# Reshaping a minibinder's side chains against a Planctomycetia protein

The target was a carboxypeptidase regulatory-like domain-containing protein from Planctomycetia.

Target sequence: MRSRCCRPRAASLGLVFGVLLFSGCGGTLDNTTHVSGTVTFDGKPLPAGMIVFEPDPAKGNRGQQGHADIKDGRFDTRSSGKGVAIGPQVVRITGGDGANPEPFTPFGKLLFEEHTVRLDVSKEPSAFQLDVPSPKHKKK

Starting binder sequence: MREILVKALELMKERIKSYKDADEEDLRELRQQFRVAKLMLSKGDDEKALEIIRYLAELMKKIEEKYGYASFYQKVERILKEL

A model of the two together, with the target as the first chain:
């Protein structure tokens, strides 16, 4: 079909670059990646929520804030969100029970105050296993 | 629309800090919904963010009436009428 195209058929490096050659080849995308993983609350899959990856400014990281929806304890920025910057991150997790949501409760009833975790995102695709401990303690 | 919602959330953030006499139970849902509204703006869902901001305004009104704070809720409604 396009035999005179400069793309070789089998070169995976050329394919990745060539796929985004005309519209998606940007330094910004080279500084980001996608992440996936699981989120549990009190040992059970978090029914609904959102995870946000904020580059950690205290460690000098900058760049695109990434996010993904959490559904049935799983998230993947490829399918439901935005990619994340490489480097140290402050990760913020919001989660709810996913039950019978009213128009103003997209995650159902929220199960905890925002949970924060610090981790590093590498250029290689990563999968994370994150657990939010129950706030059942009598905390003030 | 997005800029108006960001302005409303910034004003709400500052107002919520002033509710020093309110019980933590009353403030918990308010702060959580504020966080959810910011999350919806971050993902570009301005319509859902607006829905949550309207709910926030109702929660703030209830707190202001319960604890005797000066009304702030009407200021948010004026800003949102520009949508």
């Amino acid at each position: 079909m396009r035999s005179r195209c400069c793309r070789p058929r089998a070169a995976s490096l050329g394919l990745v670059f060539g796929v985004l050659l005309f519209s998606g080849c940007g330094g910004t995308l080279d500084n980001t990646t996608h992440v996936s993983g699981t989120v549990t609350f009190d040992g059970k899959p978090l029914p609904a929520g959102m995870i946000v990856f904020e580059p950690d400014p205290a460690k000098g990281n900058r760049g695109q804030q990434g996010h993904a929806d959490i559904k049935d304890g799983r998230f993947d920025t490829r399918s439901s969100g935005k990619g994340v910057a490489i480097g140290p991150q402050v990760v913020r997790i919001t989660g709810g029970d996913g039950a019978n949501p009213e128009p103003f409760t997209p995650f159902g009833k929220l199960l905890f105050e925002e949970h924060t975790v610090r981790l590093d995102v590498s250029k290689e695709p990563s999968a994370f296993q994150l657990d939010v401990p129950s706030p059942k303690h009598k905390k003030k | 629309m997005r800029e108006i919602l960001v302005k409303a959330l910034e004003l709400m953030k500052e107002r919520i800090k002033s509710y020093k006499d309110a019980d933590e139970e009353d403030l918990r849902e308010l702060r959580q919904q504020f966080r959810v509204a910011k999350l919806m703006l971050s993902k570009g869902d301005d319509e859902k963010a607006l829905e949550i901001i309207r709910y926030l305004a109702e929660l703030m009104k209830k707190i202001e009436e319960k604890y005797g704070y000066a009304s702030f809720y009407q200021k948010v409604e004026r800003i949102l009428k520009e949508l």

Every structure and binding outcome described here came from computed predictions of the interface, not from measurement.

## Step 1

Lysine in place of binder Glu24, arginine in place of Gln32 and methionine in place of Tyr55 were together expected to reduce affinity. Gln32 had rested against target Leu110, and Tyr55 against target Phe104. The variant could not be placed reliably, leaving the cause unclear. The starting design remained the incumbent, the best so far.

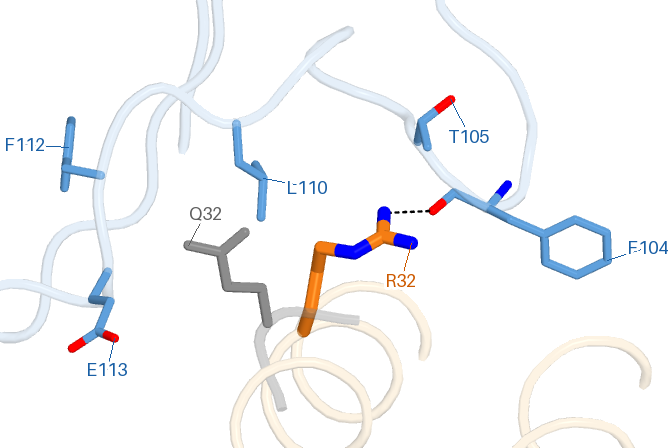
Arginine (orange) in place of binder Gln32 (gray), with target residues including Leu110 and Glu113 in blue. Dashes in these pictures mark polar contacts in a single prediction; some don't hold up in repeat predictions, and the text doesn't count them.

## Step 2

Tryptophan in place of binder Val36 and threonine in place of Ser42 left expected affinity about the same. The tryptophan kept valine's contacts with target Pro106, Phe107 and Leu110 and added Thr94, while the threonine reached target Met50 and Val52. Touching more of the target was not enough to displace the incumbent.

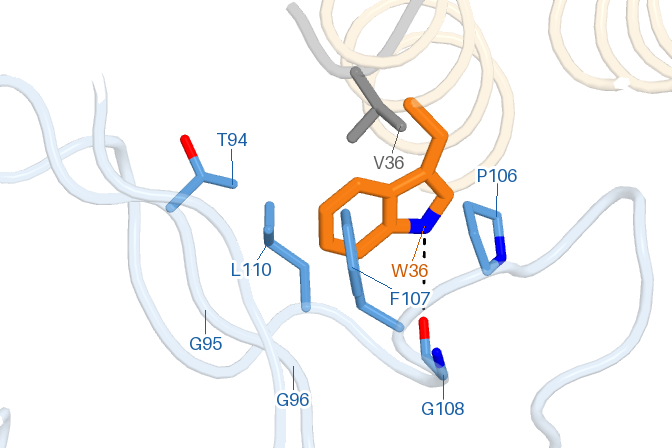
Tryptophan in place of binder Val36, with target Thr94, Pro106, Phe107 and Leu110.

## Step 3

Expected affinity fell with isoleucine in place of binder Leu39, phenylalanine in place of Met40 and arginine in place of Glu51. Leu39 had lain against target Met50 and Thr94, and Met40 against target Phe107. Differently shaped hydrophobic groups may have fitted poorly, but the discarded variant gave no dependable pose to check.

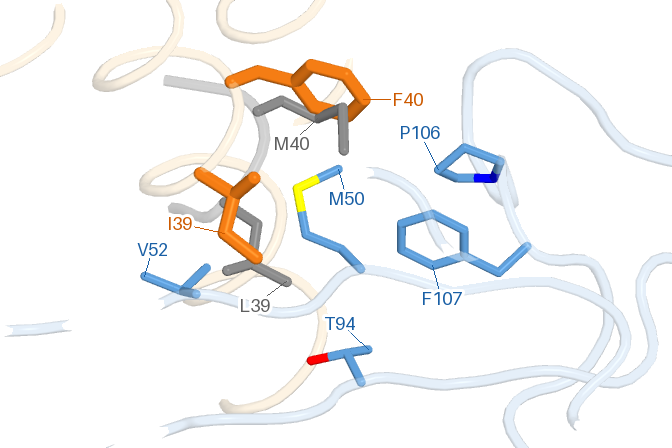
Isoleucine and phenylalanine in place of binder Leu39 and Met40, with target Met50, Thr94 and Phe107.

## Step 4

Tyrosine in place of binder Glu24 and phenylalanine in place of Leu39 made little difference to expected affinity. Phe39 kept target Met50 but traded Thr94 for Val52, His67 and Ala68. The binder shifted, its Arg31 gaining a salt bridge to target Glu113 as its Lys43 lost one to target Asp69. Gains and losses may have cancelled, and the incumbent stayed.

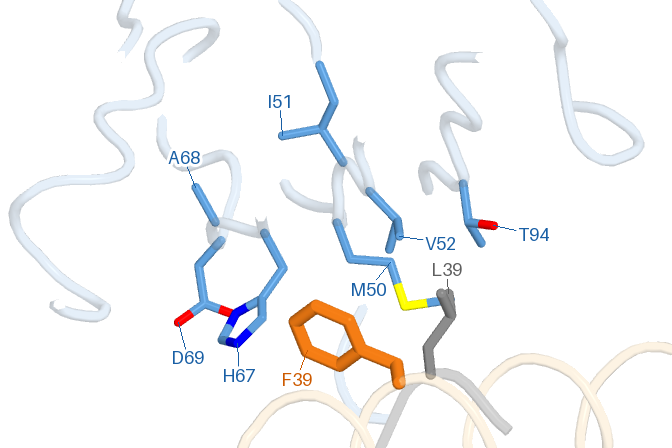
Phenylalanine in place of binder Leu39, with target Met50, Val52, His67 and Ala68.

## Step 5

Isoleucine in place of binder Ser42 and proline in place of Ala70 were expected to enhance affinity. The small, polar serine on helix 2 had only grazed target Gln65, whereas isoleucine settled against Met50, Val52 and His67 on the target's strands. Binder Gln33 also gained a hydrogen bond to the backbone of target Phe104, although binder Val36 lost target Phe107.

Covering the largely hydrophobic strand patch plausibly helped. Pro70, in a binder loop, made no lasting target contact, but an indirect contribution could not be excluded. Both substitutions were carried forward.

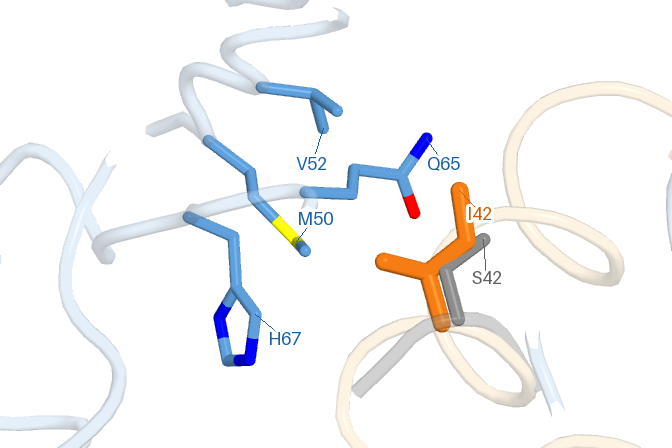
Isoleucine in place of binder Ser42, with the old binder overlaid on the new pose beside target Met50, Val52, Gln65 and His67.

## Step 6

Expected affinity held roughly steady with threonine in place of both binder Arg35 and Ile52 and aspartate in place of Lys75. Arg35 had formed a salt bridge with target Glu113 and a hydrogen bond to the backbone of Phe112; the shorter threonine only brushed target Thr94 and Glu114. Binder Lys48 gained contact with target Pro106, perhaps compensating, while position 75 stayed out of the interface. The incumbent was retained.

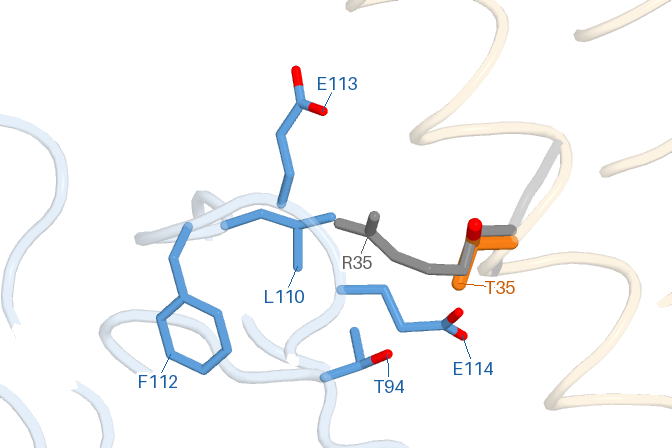
Threonine in place of binder Arg35, with target Thr94, Phe112, Glu113 and Glu114.

## Step 7

This step put asparagine in place of binder Gln32, isoleucine in place of Val36 and tyrosine in place of Met40, a combination expected to enhance affinity. Asn32 preserved the contact with target Leu110. Ile36, one carbon larger than valine, reached target Phe107 as well as Pro106.

Tyr40 gave up methionine's contacts with those two residues to lie against target Pro103 and hydrogen-bond to its backbone. Helix 2 thus seemed to hold this target loop better, though no single substitution could be credited. All three entered the incumbent.

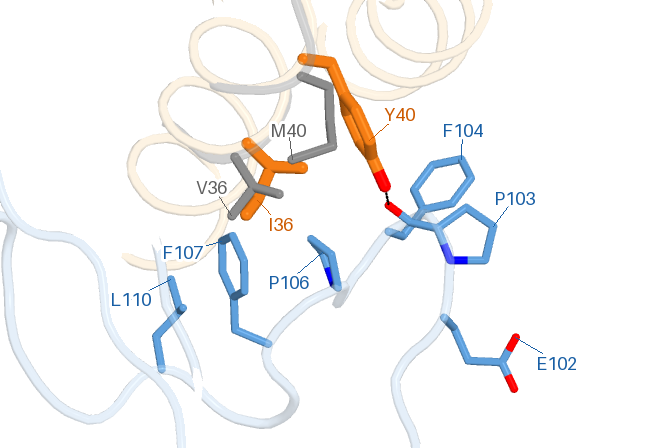
Isoleucine and tyrosine in place of binder Val36 and Met40, with target Pro103, Pro106 and Phe107.

## Step 8

Alanine in place of binder Arg28 and phenylalanine in place of Leu39 were expected to reduce affinity sharply. Alanine gave up a faint contact with target Glu113. The binder shifted, and its residues 35 and 39 both lost target Thr94, suggesting that the ring sat less comfortably than leucine. Neither substitution was kept.

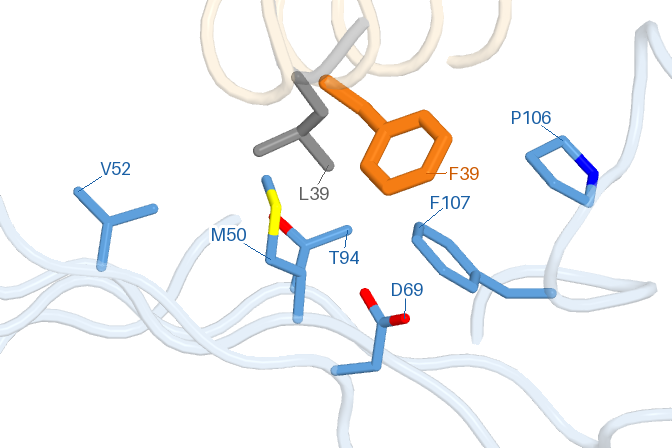
Phenylalanine in place of binder Leu39, with target Met50, Thr94, Pro106 and Phe107.

## Step 9

With leucine in place of both binder Asn32 and Ile42, expected affinity dropped steeply. Each leucine kept its predecessor's partners, and Leu42 even added a backbone hydrogen bond with target His67. Elsewhere, however, binder Arg31 lost its salt bridge to target Glu113, and binder Arg35 let go of target Phe112 and Glu113. Those indirect losses may explain why the incumbent prevailed.

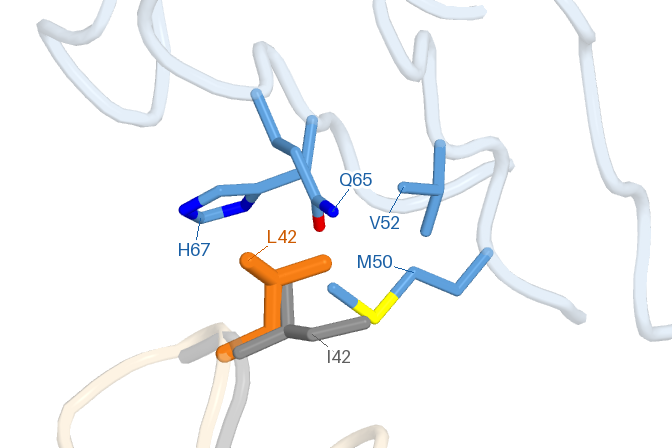
Leucine in place of binder Ile42, with target Met50, Val52 and His67.

## Step 10

Valine in place of binder Asn32 and tyrosine in place of Lys43 were expected to reduce affinity greatly. Valine still met target Leu110. Lys43 had lain along target Met50 and His67 and paired its charge with Asp69, whereas neutral tyrosine only skimmed the latter two. The missing salt bridge was a likely cost, and the pair was dropped.

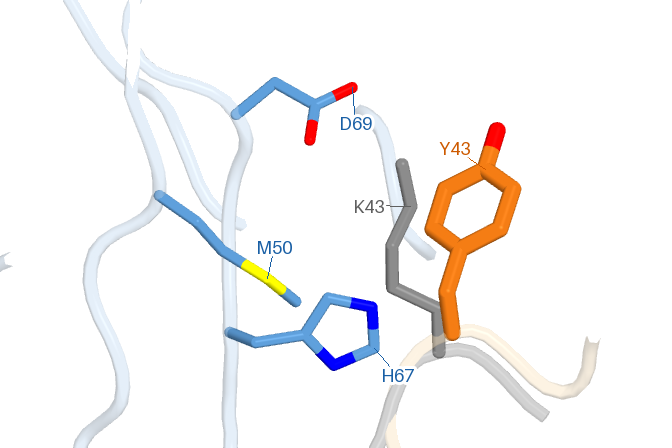
Tyrosine in place of binder Lys43, with target Met50, His67 and Asp69.

## Step 11

Phenylalanine in place of binder Leu39, isoleucine in place of Tyr40 and methionine in place of Tyr55 brought a large fall in expected affinity. Met55 still touched target Phe104, but Ile40, lacking tyrosine's reach and hydroxyl, lost target Pro103. Phe39 left target Thr94, and binder Arg35 also shed contacts. Several losses probably added up, and the incumbent stood.

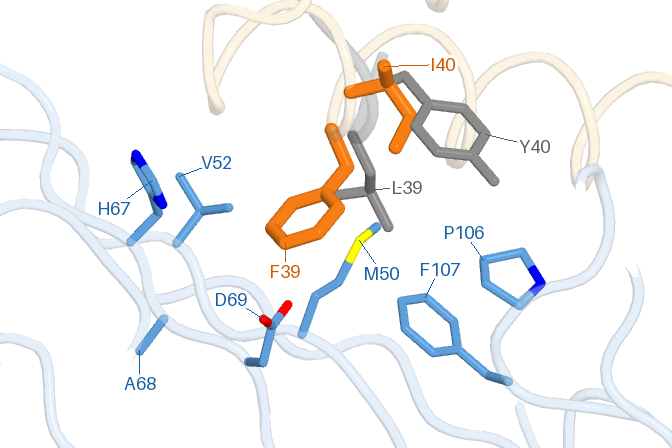
Phenylalanine and isoleucine in place of binder Leu39 and Tyr40, with target Met50, Val52 and Phe107.

## Step 12

Threonine in place of both binder Arg35 and Ile52 was expected to enhance affinity. Thr35 retained only target Glu114, and Thr52 on helix 3 stayed against target Phe104. Meanwhile binder Arg28 settled against target Glu113, and binder Lys38 formed a salt bridge with target Glu114. Removing the long arginine may have let these neighbours reach the acidic pair.

The same substitutions had been neutral in step 6, on an earlier incumbent and alongside binder Asp75, so context apparently mattered. This time both were carried forward.

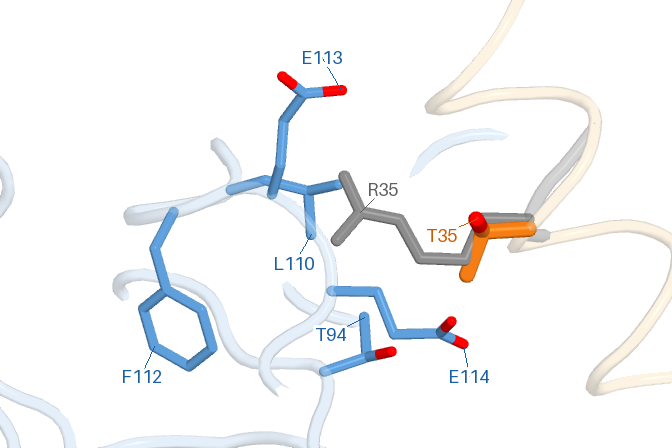
Threonine in place of binder Arg35, with target Phe112, Glu113 and Glu114.

## Step 13

Asparagine in place of binder Arg28 and arginine in place of Gln33 were expected to reduce affinity substantially. Arg33 preserved the hydrogen bond to the backbone of target Phe104. The short, neutral Asn28, however, lost target Glu113, as did binder Arg31. A weaker hold on the acidic patch was the likelier cause, and neither substitution survived.

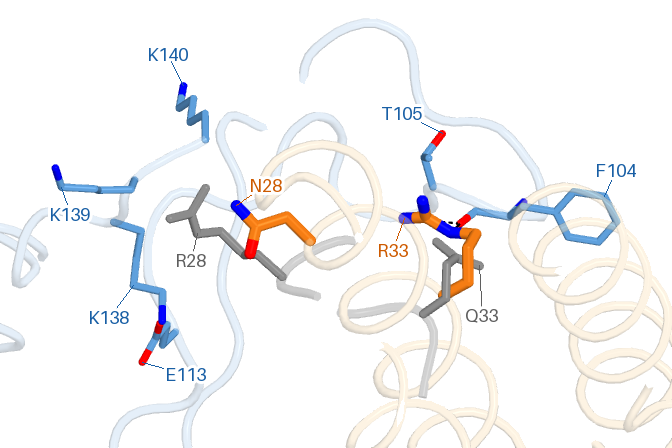
Arginine and asparagine in place of binder Gln33 and Arg28, with target Phe104, Glu113 and Lys139.

## Step 14

Leucine in place of binder Arg28, lysine in place of Thr35 and phenylalanine in place of Leu39 left expected affinity far lower. Lys35 still met target Glu114, but Leu28 hardly reached target Glu113, and Phe39 again exchanged target Thr94 for Pro106. Either loss could have contributed, and the incumbent was unchanged.

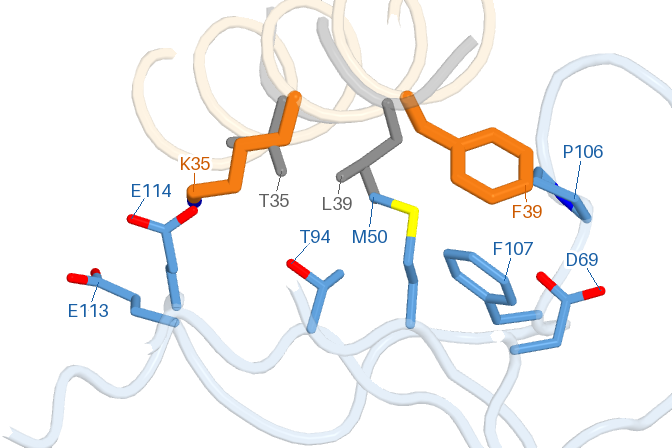
Phenylalanine and lysine in place of binder Leu39 and Thr35, with target Met50, Thr94, Pro106 and Glu114.

## Step 15

Phenylalanine in place of binder Gln33, with methionine in place of both Tyr40 and Lys43, was expected to reduce affinity markedly. The new side chains touched target Phe104, Pro106 and Met50, respectively. Gone were the hydrogen bonds to the target backbone at Phe104 and Pro103 and the salt bridge to Asp69. Nonpolar contact apparently could not replace them, and the variant was set aside.

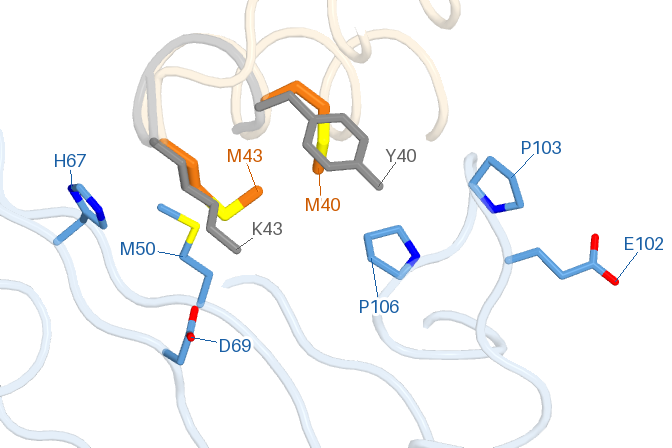
Methionine in place of binder Lys43 and Tyr40, with target Met50, Asp69, Pro103 and Pro106.

## Step 16

With glutamine in place of binder Glu24 and glutamate in place of Arg31, expected affinity fell heavily. Gln24 removed a negative charge near target Glu113, but Glu31 introduced another where a salt bridge had been. Turning attraction into repulsion probably outweighed any relief, and the incumbent remained.

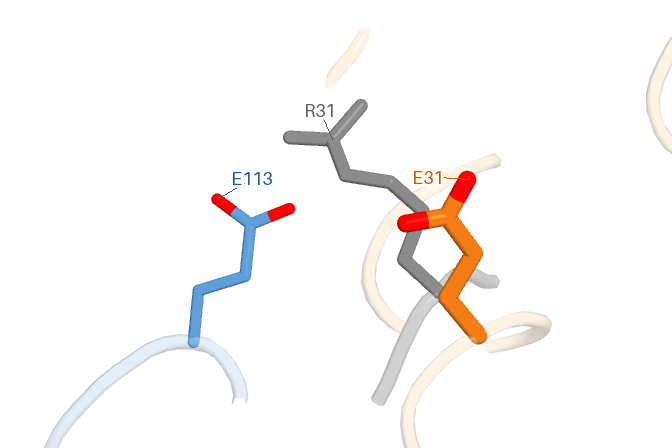
Glutamate in place of binder Arg31, with target Glu113.

## What the predictions favored

The best design emerged from step 12, with a confidently modelled interface and far higher expected affinity than the start. It carried Asn32, Thr35, Ile36, Tyr40, Ile42, Thr52 and Pro70.

Final binder sequence: MREILVKALELMKERIKSYKDADEEDLRELRNQFTIAKLYLIKGDDEKALETIRYLAELMKKIEEKYGYPSFYQKVERILKEL

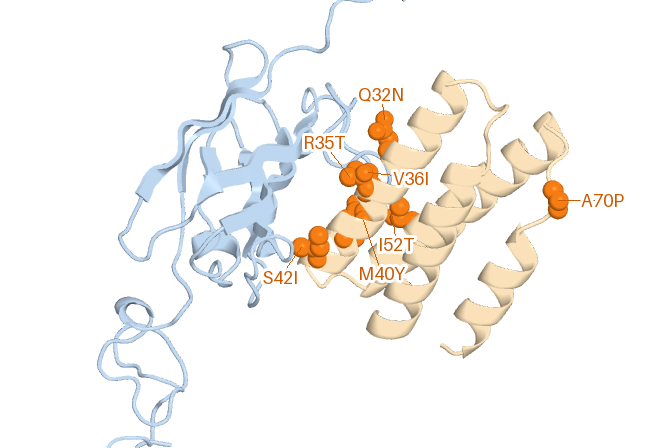
The final complex, with the target pale blue, the binder pale orange and side chains differing from the start as orange spheres.

Binder helix 2 carried most of the interface. Against the target's strands, the predictions favored aliphatic binder residues, Leu39 and Ile42, with Lys43 pairing with target Asp69. Along the target loop from Pro103 to Leu110, they favored hydrophobic contact from binder Ile36 and Tyr55, and side chains at 33 and 40 able to hydrogen-bond to backbone. Facing target Glu113 and Glu114, they favored positive charges at binder positions 28, 31 and 38 around a small Thr35.

The predictions disfavored variants with an acid at binder position 31, or without the charges at 28 and 43 or the tyrosine at 40, and phenylalanine at 39 never accompanied a gain. Because substitutions always came in groups, each preference remained an inference.